# Fitting a nanobody to a Trm112p-like protein

A patch of methionine, isoleucine and leucine mixed with charged and polar groups poses a double problem: a binder has to cover the hydrocarbon without stranding groups that need hydrogen bonds. The Trm112p-like protein of Candidatus Nitrosarchaeum limnium presented such a site, built from helix and loops. Every structure and binding outcome described here was predicted by computation, and none was measured.

Target sequence: MNRSMIDILACPIDKNHPLELYEIKEKDNVVSEGALFCPKCSRFYPIIEEIPIMLPDELRNKEQEMEFLTNNKQKLPDKIITMANPWHL

Starting nanobody: QVQLVESGGGLVQAGGSLKVSCAASGRTSSINTMAWFRQAPGKEREFVSGINAGGLRLYADSVKGRFTISRDNTKNTVSLQMDSLKPEDTAVYYCAAYTFSYSGGRLILLEEYWGQGTQVTVSS

Backbone model:
Amino acid sequence: MNRSMIDILACPIDKNHPLELYEIKEKDNVVSEGALFCPKCSRFYPIIEEIPIMLPDELRNKEQEMEFLTNNKQKLPDKIITMANPWHL
Amino acid sequence: QVQLVESGGGLVQAGGSLKVSCAASGRTSSINTMAWFRQAPGKEREFVSGINAGGLRLYADSVKGRFTISRDNTKNTVSLQMDSLKPEDTAVYYCAAYTFSYSGGRLILLEEYWGQGTQVTVSS
């Protein structure tokens, strides 16, 4: 994800802006792995292979996202890892 | 291809008002989001305001309540009404336009267009 995208993105659920960006990996000066976080509803949205995945809750892949949280447990804040919506560790 | 042309910049007294406009031409039907950025001398370019195709308006905290963004979909024009202007609002104001692909929750930025900028100067 290009970091400038954060300025023009809003939470797909509650339209809150701006979202918070948490970088896990960078590649070629773009965020290759990370998370977007809505401080209003406490939802997270993973960034995987440079692409943010911004789905409503009913369309998310819970198993894939729980694995994402497990793999990045030490690289993301507790408000995402242990307290985020729709699920957390 | 999209071309963006800003207009309406100028010199204004602190507490005054000014309207800047951005006209989009070319392949404008693919534009999802239009936005205003500004850059003061020696500073990084910063987000000011944006409006998406659904009409959702976005504002930086520093301008919220003072600036109003609007979009005329028939003319592909975005405007920024700037009220209660302060000397710290002095900058070159740039129009930006974005095209996205959205499929399976994946949000992909395809293209990003920029205007040449218009100078806004707020005197104390």
């Amino acid at each position: 994800m290009n970091r400038s995208m954060i300025d023009i993105l809003a939470c797909p659920i509650d339209k809150n802006h701006p979202l918070e960006l948490y970088e896990i990996k960078e590649k070629d000066n773009v965020v290759s792995e990370g998370a977007l976080f809505c401080p209003k509803c406490s939802r997270f949205y993973p960034i995987i292979e440079e692409i943010p995945i911004m789905l409503p809750d009913e369309l998310r892949n819970k198993e894939q996202e729980m694995e994402f949280l497990t793999n990045n447990k030490q690289k993301l804040p507790d408000k995402i890892i242990t307290m985020a919506n729709p699920w957390h560790l | 291809q999209v071309q963006l042309v800003e207009s309406g910049g100028g010199l204004v007294q602190a507490g005054g008002s000014l309207k800047v406009s951005c006209a989009a031409s070319g392949r404008t039907s693919s534009i999802n989001t239009m936005a205003w950025f500004r850059q003061a001398p020696g500073k990084e370019r910063e987000f000011v305001s944006g409006i998406n195709a659904g009409g959702l308006r976005l504002y930086a905290d520093s301008v919220k309540g003072r600036f109003t963004i609007s979009r005329d979909n028939t003319k592909n024009t975005v405007s920024l009404q700037m009220d209660s202007l302060k000397p710290e609002d002095t900058a070159v104001y740039y129009c930006a336009a974005y095209t996205f692909s959205y499929s399976g929750g994946r949000l992909i930025l395809l293209e990003e267009y920029w205007g040449q900028g218009t100078q806004v100067t707020v005197s104390s």

Numbering ran sequentially along each chain, without an antibody scheme. Initially, binder Thr33, Leu58, Tyr98 and Phe100 surrounded Ile8 on the target's helix, while framework residues Phe37 and Phe47 met target Asp7. The binder's CDR3 loop lay along target Ile51 to Met54. Each step applied script-chosen changes to the incumbent, the best design so far.

## 1. Leu58→His

With Leu58→His in CDR2, predicted affinity fell sharply. The leucine had rested against target Ile8 and His17, whereas the variant could not be placed reliably. A polar imidazole probably made a poor partner for isoleucine's hydrocarbon.

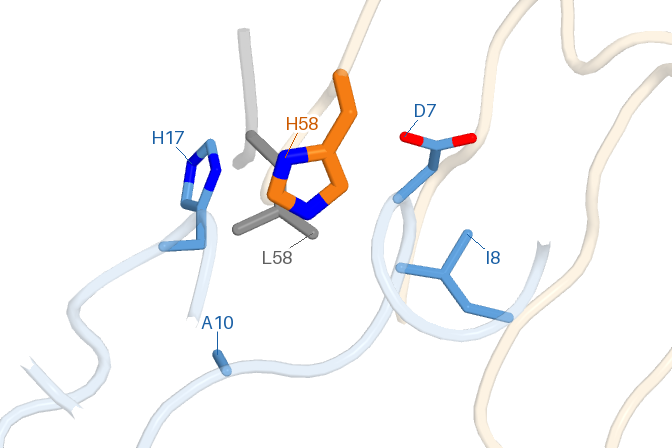
Leu58→His, with the old side chain gray, the new one orange, and target Asp7, Ile8, Ala10 and His17 blue. Each close-up shows one of several predicted models, with close polar atoms joined by dashes; the text counts only contacts that most of the models share.

## 2. Phe100→Val + Glu112→Gln

The CDR3 pair Phe100→Val + Glu112→Gln underperformed badly in silico. Phe100 had covered target Met5 and Ile8, while Glu112 only grazed target Ser4. No dependable complex emerged. Valine may have been too short to span both hydrophobic residues, though neither change was tested alone.

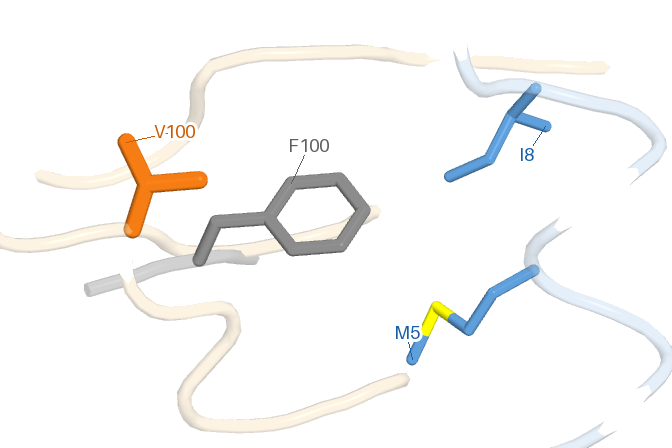
Phe100→Val beside target Met5 and Ile8.

## 3. Ala35→Trp + Leu107→Met

Ala35→Trp + Leu107→Met made the nanobody far less likely to bind, by the model. Ala35 in CDR1 had brushed target Ile8. Leu107 in CDR3 had nestled among target Met5, Leu9 and Pro52, sharing a backbone hydrogen bond with the proline. The new arrangement was uncertain; tryptophan's bulk or methionine's flexibility could have been responsible.

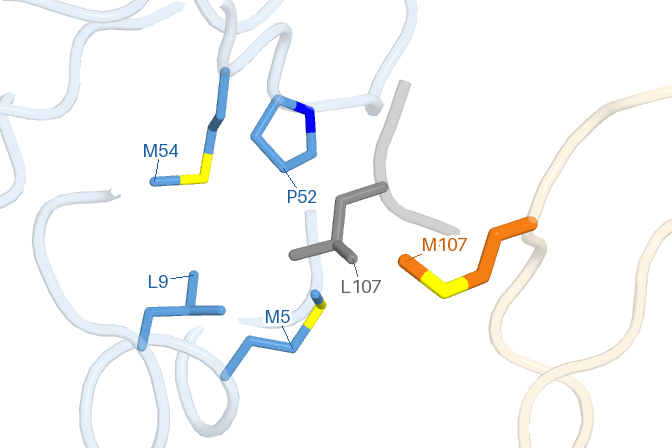
Leu107→Met laid onto the earlier pose, with target Met5, Leu9, Pro52 and Met54.

## 4. Arg57→Pro

Arg57→Pro in CDR2 greatly reduced predicted binding. The arginine had made no consistent target contact, yet the variant lacked a reliable placement. Proline restricts the backbone and may have displaced the flanking binder residues, Leu56 and Leu58, which both touched the target.

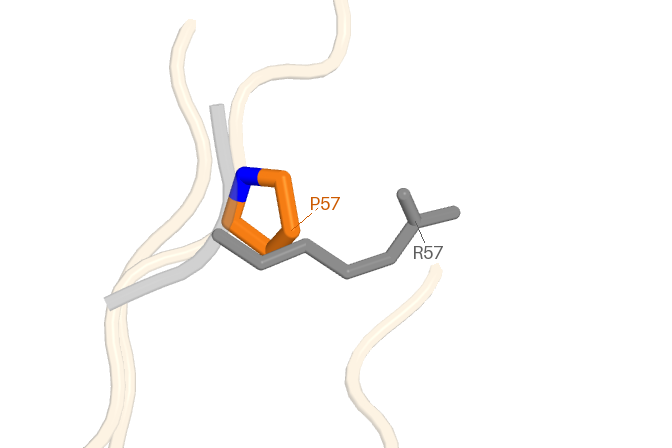
Arg57→Pro, with no target residue near enough to draw.

## 5. Leu56→Ser

After Leu56→Ser in CDR2, the modelled interaction became much weaker. Leucine had lain against target Lys15, whose charged tip sits on a hydrocarbon stalk. Small, polar serine presumably offered too little surface there, although its contacts could not be established.

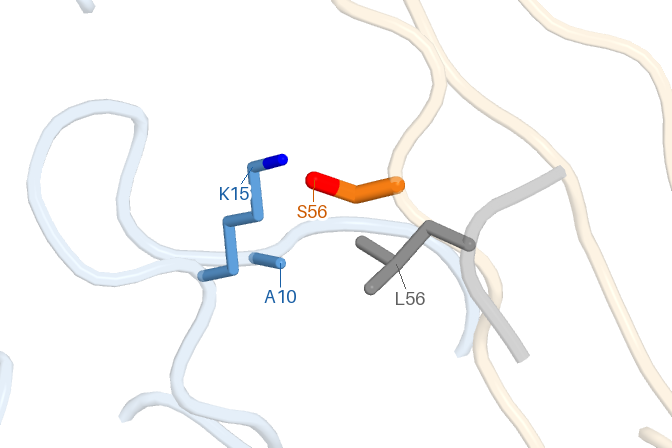
Leu56→Ser near target Ala10 and Lys15.

## 6. Arg106→Tyr

Arg106→Tyr in CDR3 brought a large fall in predicted affinity. Arginine had leaned on target Ile51, plausibly through its flexible methylene chain. The variant's position was unresolved, but a rigid ring may have been unable to follow the same path.

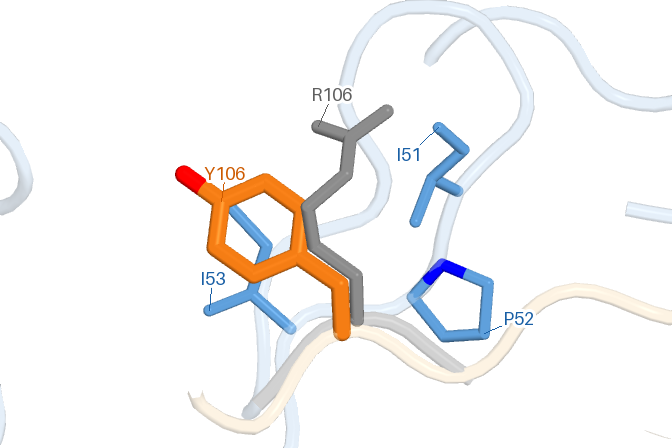
Arg106→Tyr beside target Ile51, Pro52 and Ile53.

## 7. Tyr98→Phe + Gly105→Ser

With Tyr98→Phe + Gly105→Ser, both in CDR3, predicted binding was heavily reduced. Tyr98 had contacted target Ile8, and Gly105 had formed a backbone-to-backbone hydrogen bond with target Met54. No trustworthy geometry remained. Losing either the tyrosine hydroxyl or glycine's conformational freedom might have explained this.

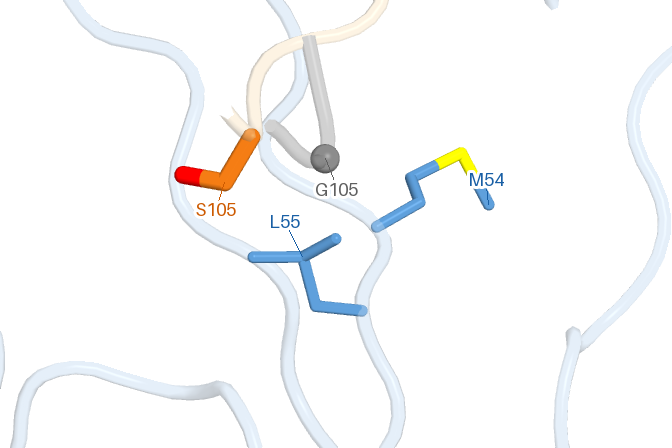
Gly105→Ser beside target Met54 and Leu55.

## 8. Leu107→Phe + Glu112→Arg

Leu107→Phe + Glu112→Arg underperformed the incumbent in silico by a wide margin. Leucine's fit among target Met5, Leu9 and Pro52 gave way to an uncertain complex. Phenylalanine is also hydrophobic, so shape may have mattered, but the charge reversal near target Ser4 could equally have contributed.

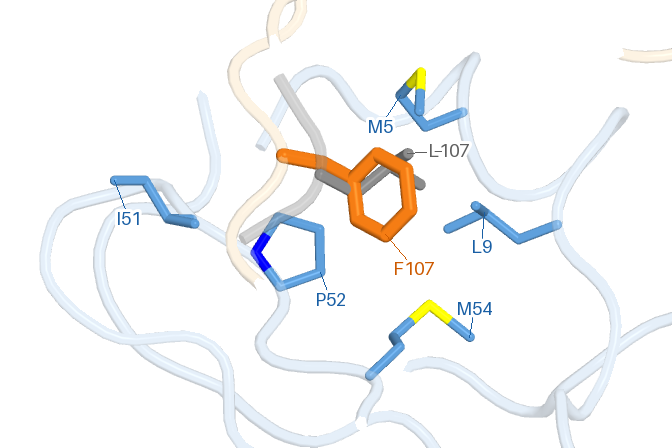
Leu107→Phe among target Met5, Leu9, Ile51, Pro52 and Met54.

## 9. Leu56→Gln

Leu56→Gln left the design much less likely to bind, by the model. No reliable replacement appeared for leucine's contact with target Lys15. Since both short serine and longer glutamine had fared poorly, nonpolar character seemed to matter here beyond reach alone.

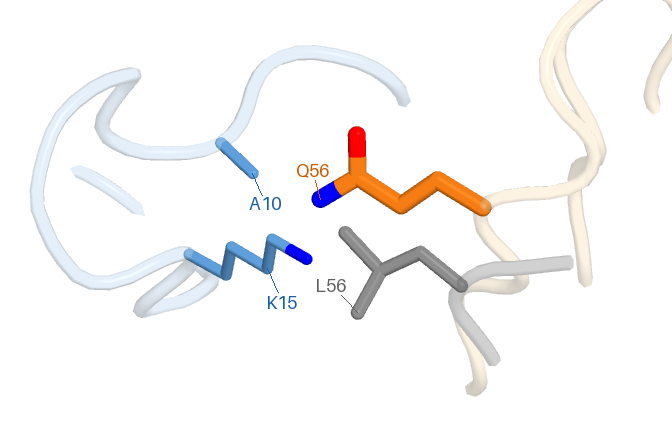
Leu56→Gln near target Ala10 and Lys15.

## 10. Phe100→Tyr + Tyr102→Ile

Phe100→Tyr + Tyr102→Ile in CDR3 greatly weakened the modelled interaction. Phe100 had bridged target Met5 and Ile8, while Tyr102 had no persistent partner. The variant's contacts were indeterminate. A hydroxyl may have been costly against that hydrophobic surface, or isoleucine may have reshaped the loop.

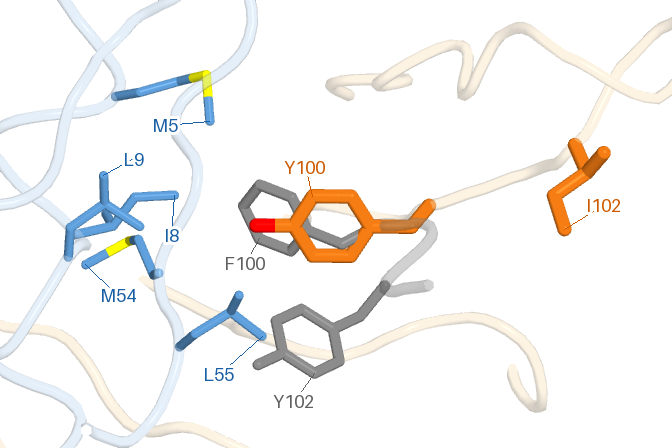
Phe100→Tyr + Tyr102→Ile laid onto the earlier pose, with target Met5, Ile8, Leu9, Met54 and Leu55.

## 11. Leu107→Pro

On changing Leu107→Pro, predicted affinity fell steeply. Leucine had supplied both hydrophobic contact and a backbone hydrogen bond with target Pro52, and the variant found no convincing fit. Proline has a shorter reach and no amide hydrogen, so it could have compromised both roles.

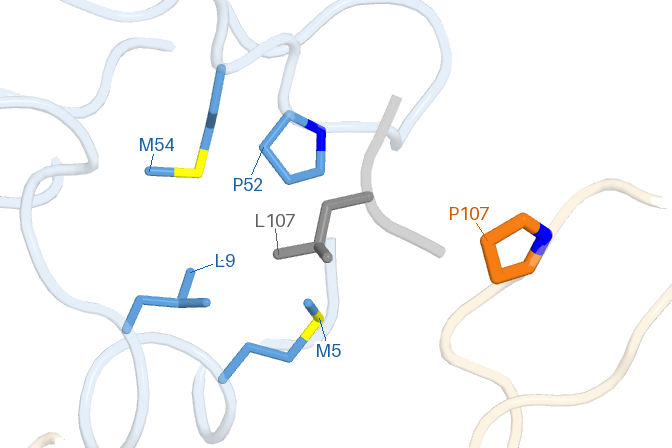
Leu107→Pro laid onto the earlier pose, with target Met5, Leu9, Pro52 and Met54.

## 12. Thr99→Asp

Thr99→Asp in CDR3 greatly improved predicted binding, and the variant became the incumbent. Neither residue touched the target consistently, so contacts did not explain the gain. Aspartate might have helped position its binder neighbours, Tyr98 and Phe100, but that remained conjecture.

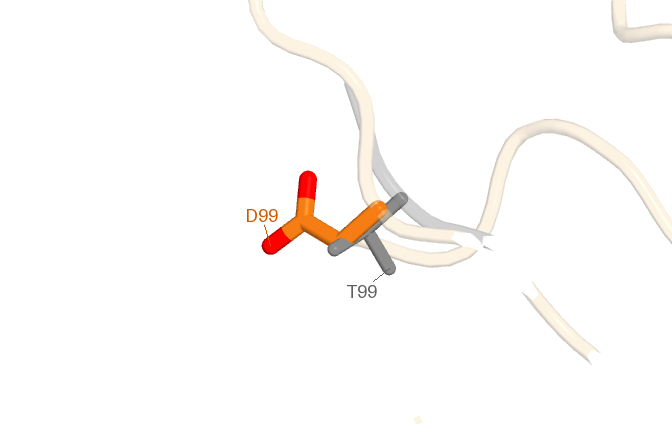
Thr99→Asp, with no target residue near enough to draw.

## 13. Tyr98→Thr

Made alongside the retained Asp99, Tyr98→Thr strongly underperformed in silico. Tyrosine had pressed against target Ile8, whereas the threonine variant had no well-defined position. A short, branched side chain probably could not replace the ring's reach and surface.

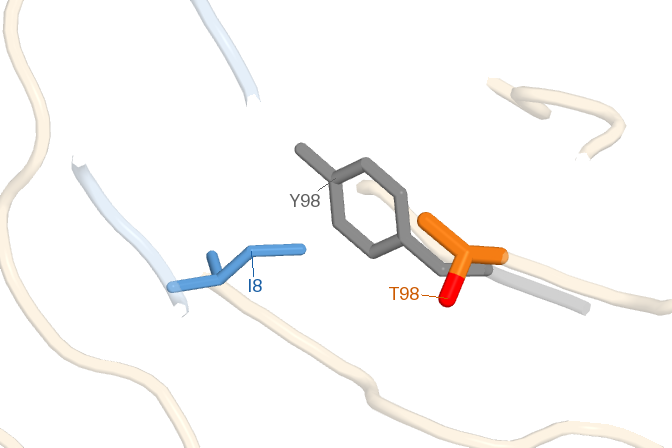
Tyr98→Thr laid onto the earlier pose, with target Ile8.

## 14. Asn32→Thr + Asn52→Gln

With Asn32→Thr + Asn52→Gln, predicted affinity rose, and both changes were carried forward. Position 32 in CDR1 had no lasting target contact before or after. In CDR2, Asn52 had also lacked one, but Gln52 hydrogen-bonded to the backbone of target Ile8. Its extra methylene plausibly brought the amide within reach, although the gain could not be assigned to either change alone.

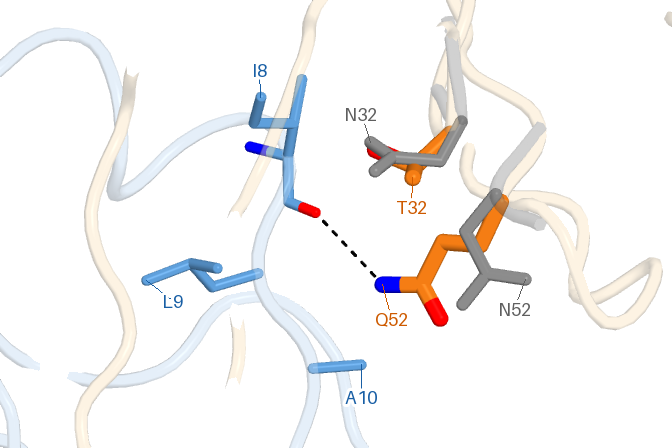
Asn32→Thr + Asn52→Gln, with target Ile8, Leu9 and Ala10.

## 15. Leu56→Val + Arg106→Asn

The modelled interaction under Leu56→Val + Arg106→Asn was far weaker. The old side chains had met target Lys15 and Ile51, respectively; the new ones could not be located with confidence. Both were shorter, so either may have fallen short of its partner.

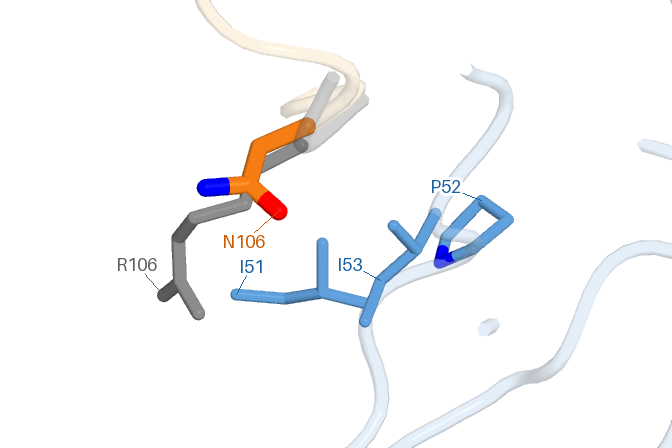
Arg106→Asn beside target Ile51, Pro52 and Ile53.

## 16. Leu58→Ser + Tyr98→Met

Leu58→Ser + Tyr98→Met gave a nanobody far less likely to bind, by the model. Both original residues had flanked target Ile8, with leucine also reaching target His17. No credible complex resulted. Poorer coverage of Ile8 would fit the earlier single changes at both positions.

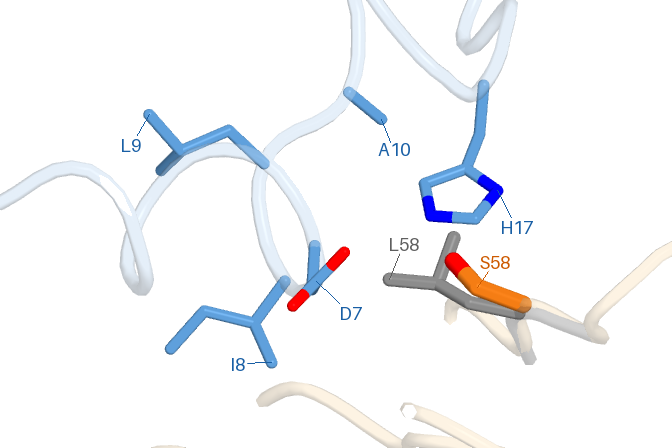
Leu58→Ser laid onto the earlier pose, with target Asp7, Ile8, Leu9, Ala10 and His17.

## 17. Gly105→Asp + Leu107→Ile

Following Gly105→Asp + Leu107→Ile, predicted binding was sharply reduced. These positions had made backbone hydrogen bonds with target Met54 and Pro52, respectively, and leucine had also touched target Met5 and Leu9. The variant's placement was unreliable. A charged side chain at 105 or branching nearer the backbone at 107 may have disturbed the pairing.

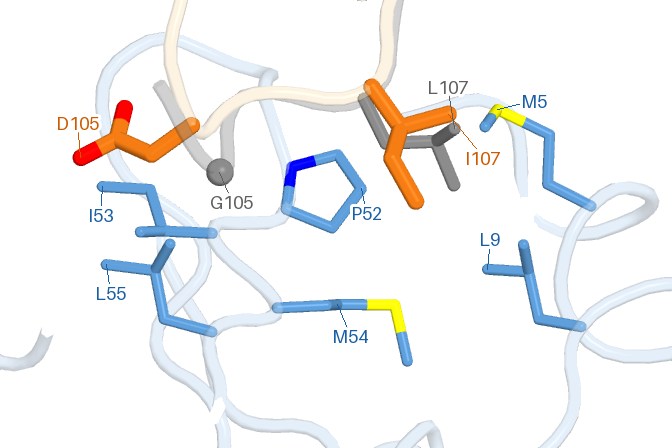
Gly105→Asp + Leu107→Ile, with target Met5, Leu9, Pro52, Ile53, Met54 and Leu55.

## The final design and what the target favored

The best design carried Asn32→Thr + Asn52→Gln + Thr99→Asp and far outperformed the starting nanobody in silico. Its confidently predicted interface also showed two unchanged binder residues in new contacts: Phe47 reached target Ile8, and Tyr102 hydrogen-bonded to the backbone of target Met54.

Final sequence: QVQLVESGGGLVQAGGSLKVSCAASGRTSSITTMAWFRQAPGKEREFVSGIQAGGLRLYADSVKGRFTISRDNTKNTVSLQMDSLKPEDTAVYYCAAYDFSYSGGRLILLEEYWGQGTQVTVSS

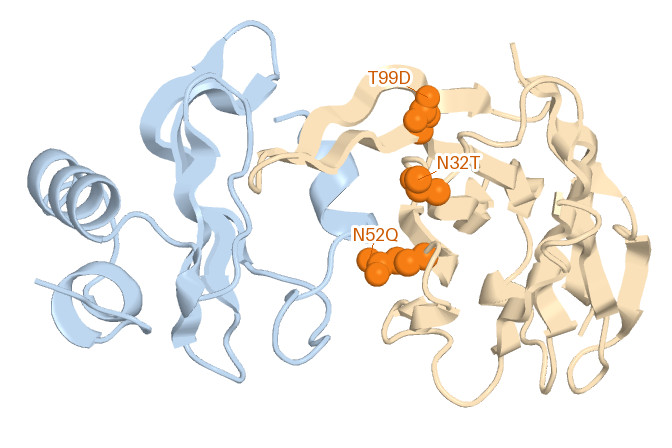
The final complex, with the target pale blue, the binder pale orange and side chains that differ from the start as orange spheres.

The predictions favored a largely aromatic and aliphatic enclosure for target Ile8, formed by binder Thr33, Phe47, Leu58, Tyr98 and Phe100. Binder Phe100, Leu107 and Leu109 covered target Met5, the framework phenylalanines met target Asp7, and leucine at binder position 56 suited target Lys15. Along the target's loop, the preferred design kept backbone hydrogen bonds through binder Gly105 and Leu107, with Arg106 and Ile108 against target Ile51.

Predicted gains came from binder positions that initially had no consistent contact: aspartate at 99, and a hydrogen-bonding glutamine at 52 together with threonine at 32. The models disfavored the polar replacements tried at 56 and 58, threonine at 98, tyrosine at 106, and proline at 57 or 107. Replacing binder Phe100 or Gly105, or exchanging Leu107 for another large hydrophobic residue, also looked best avoided, though that evidence came only from paired changes.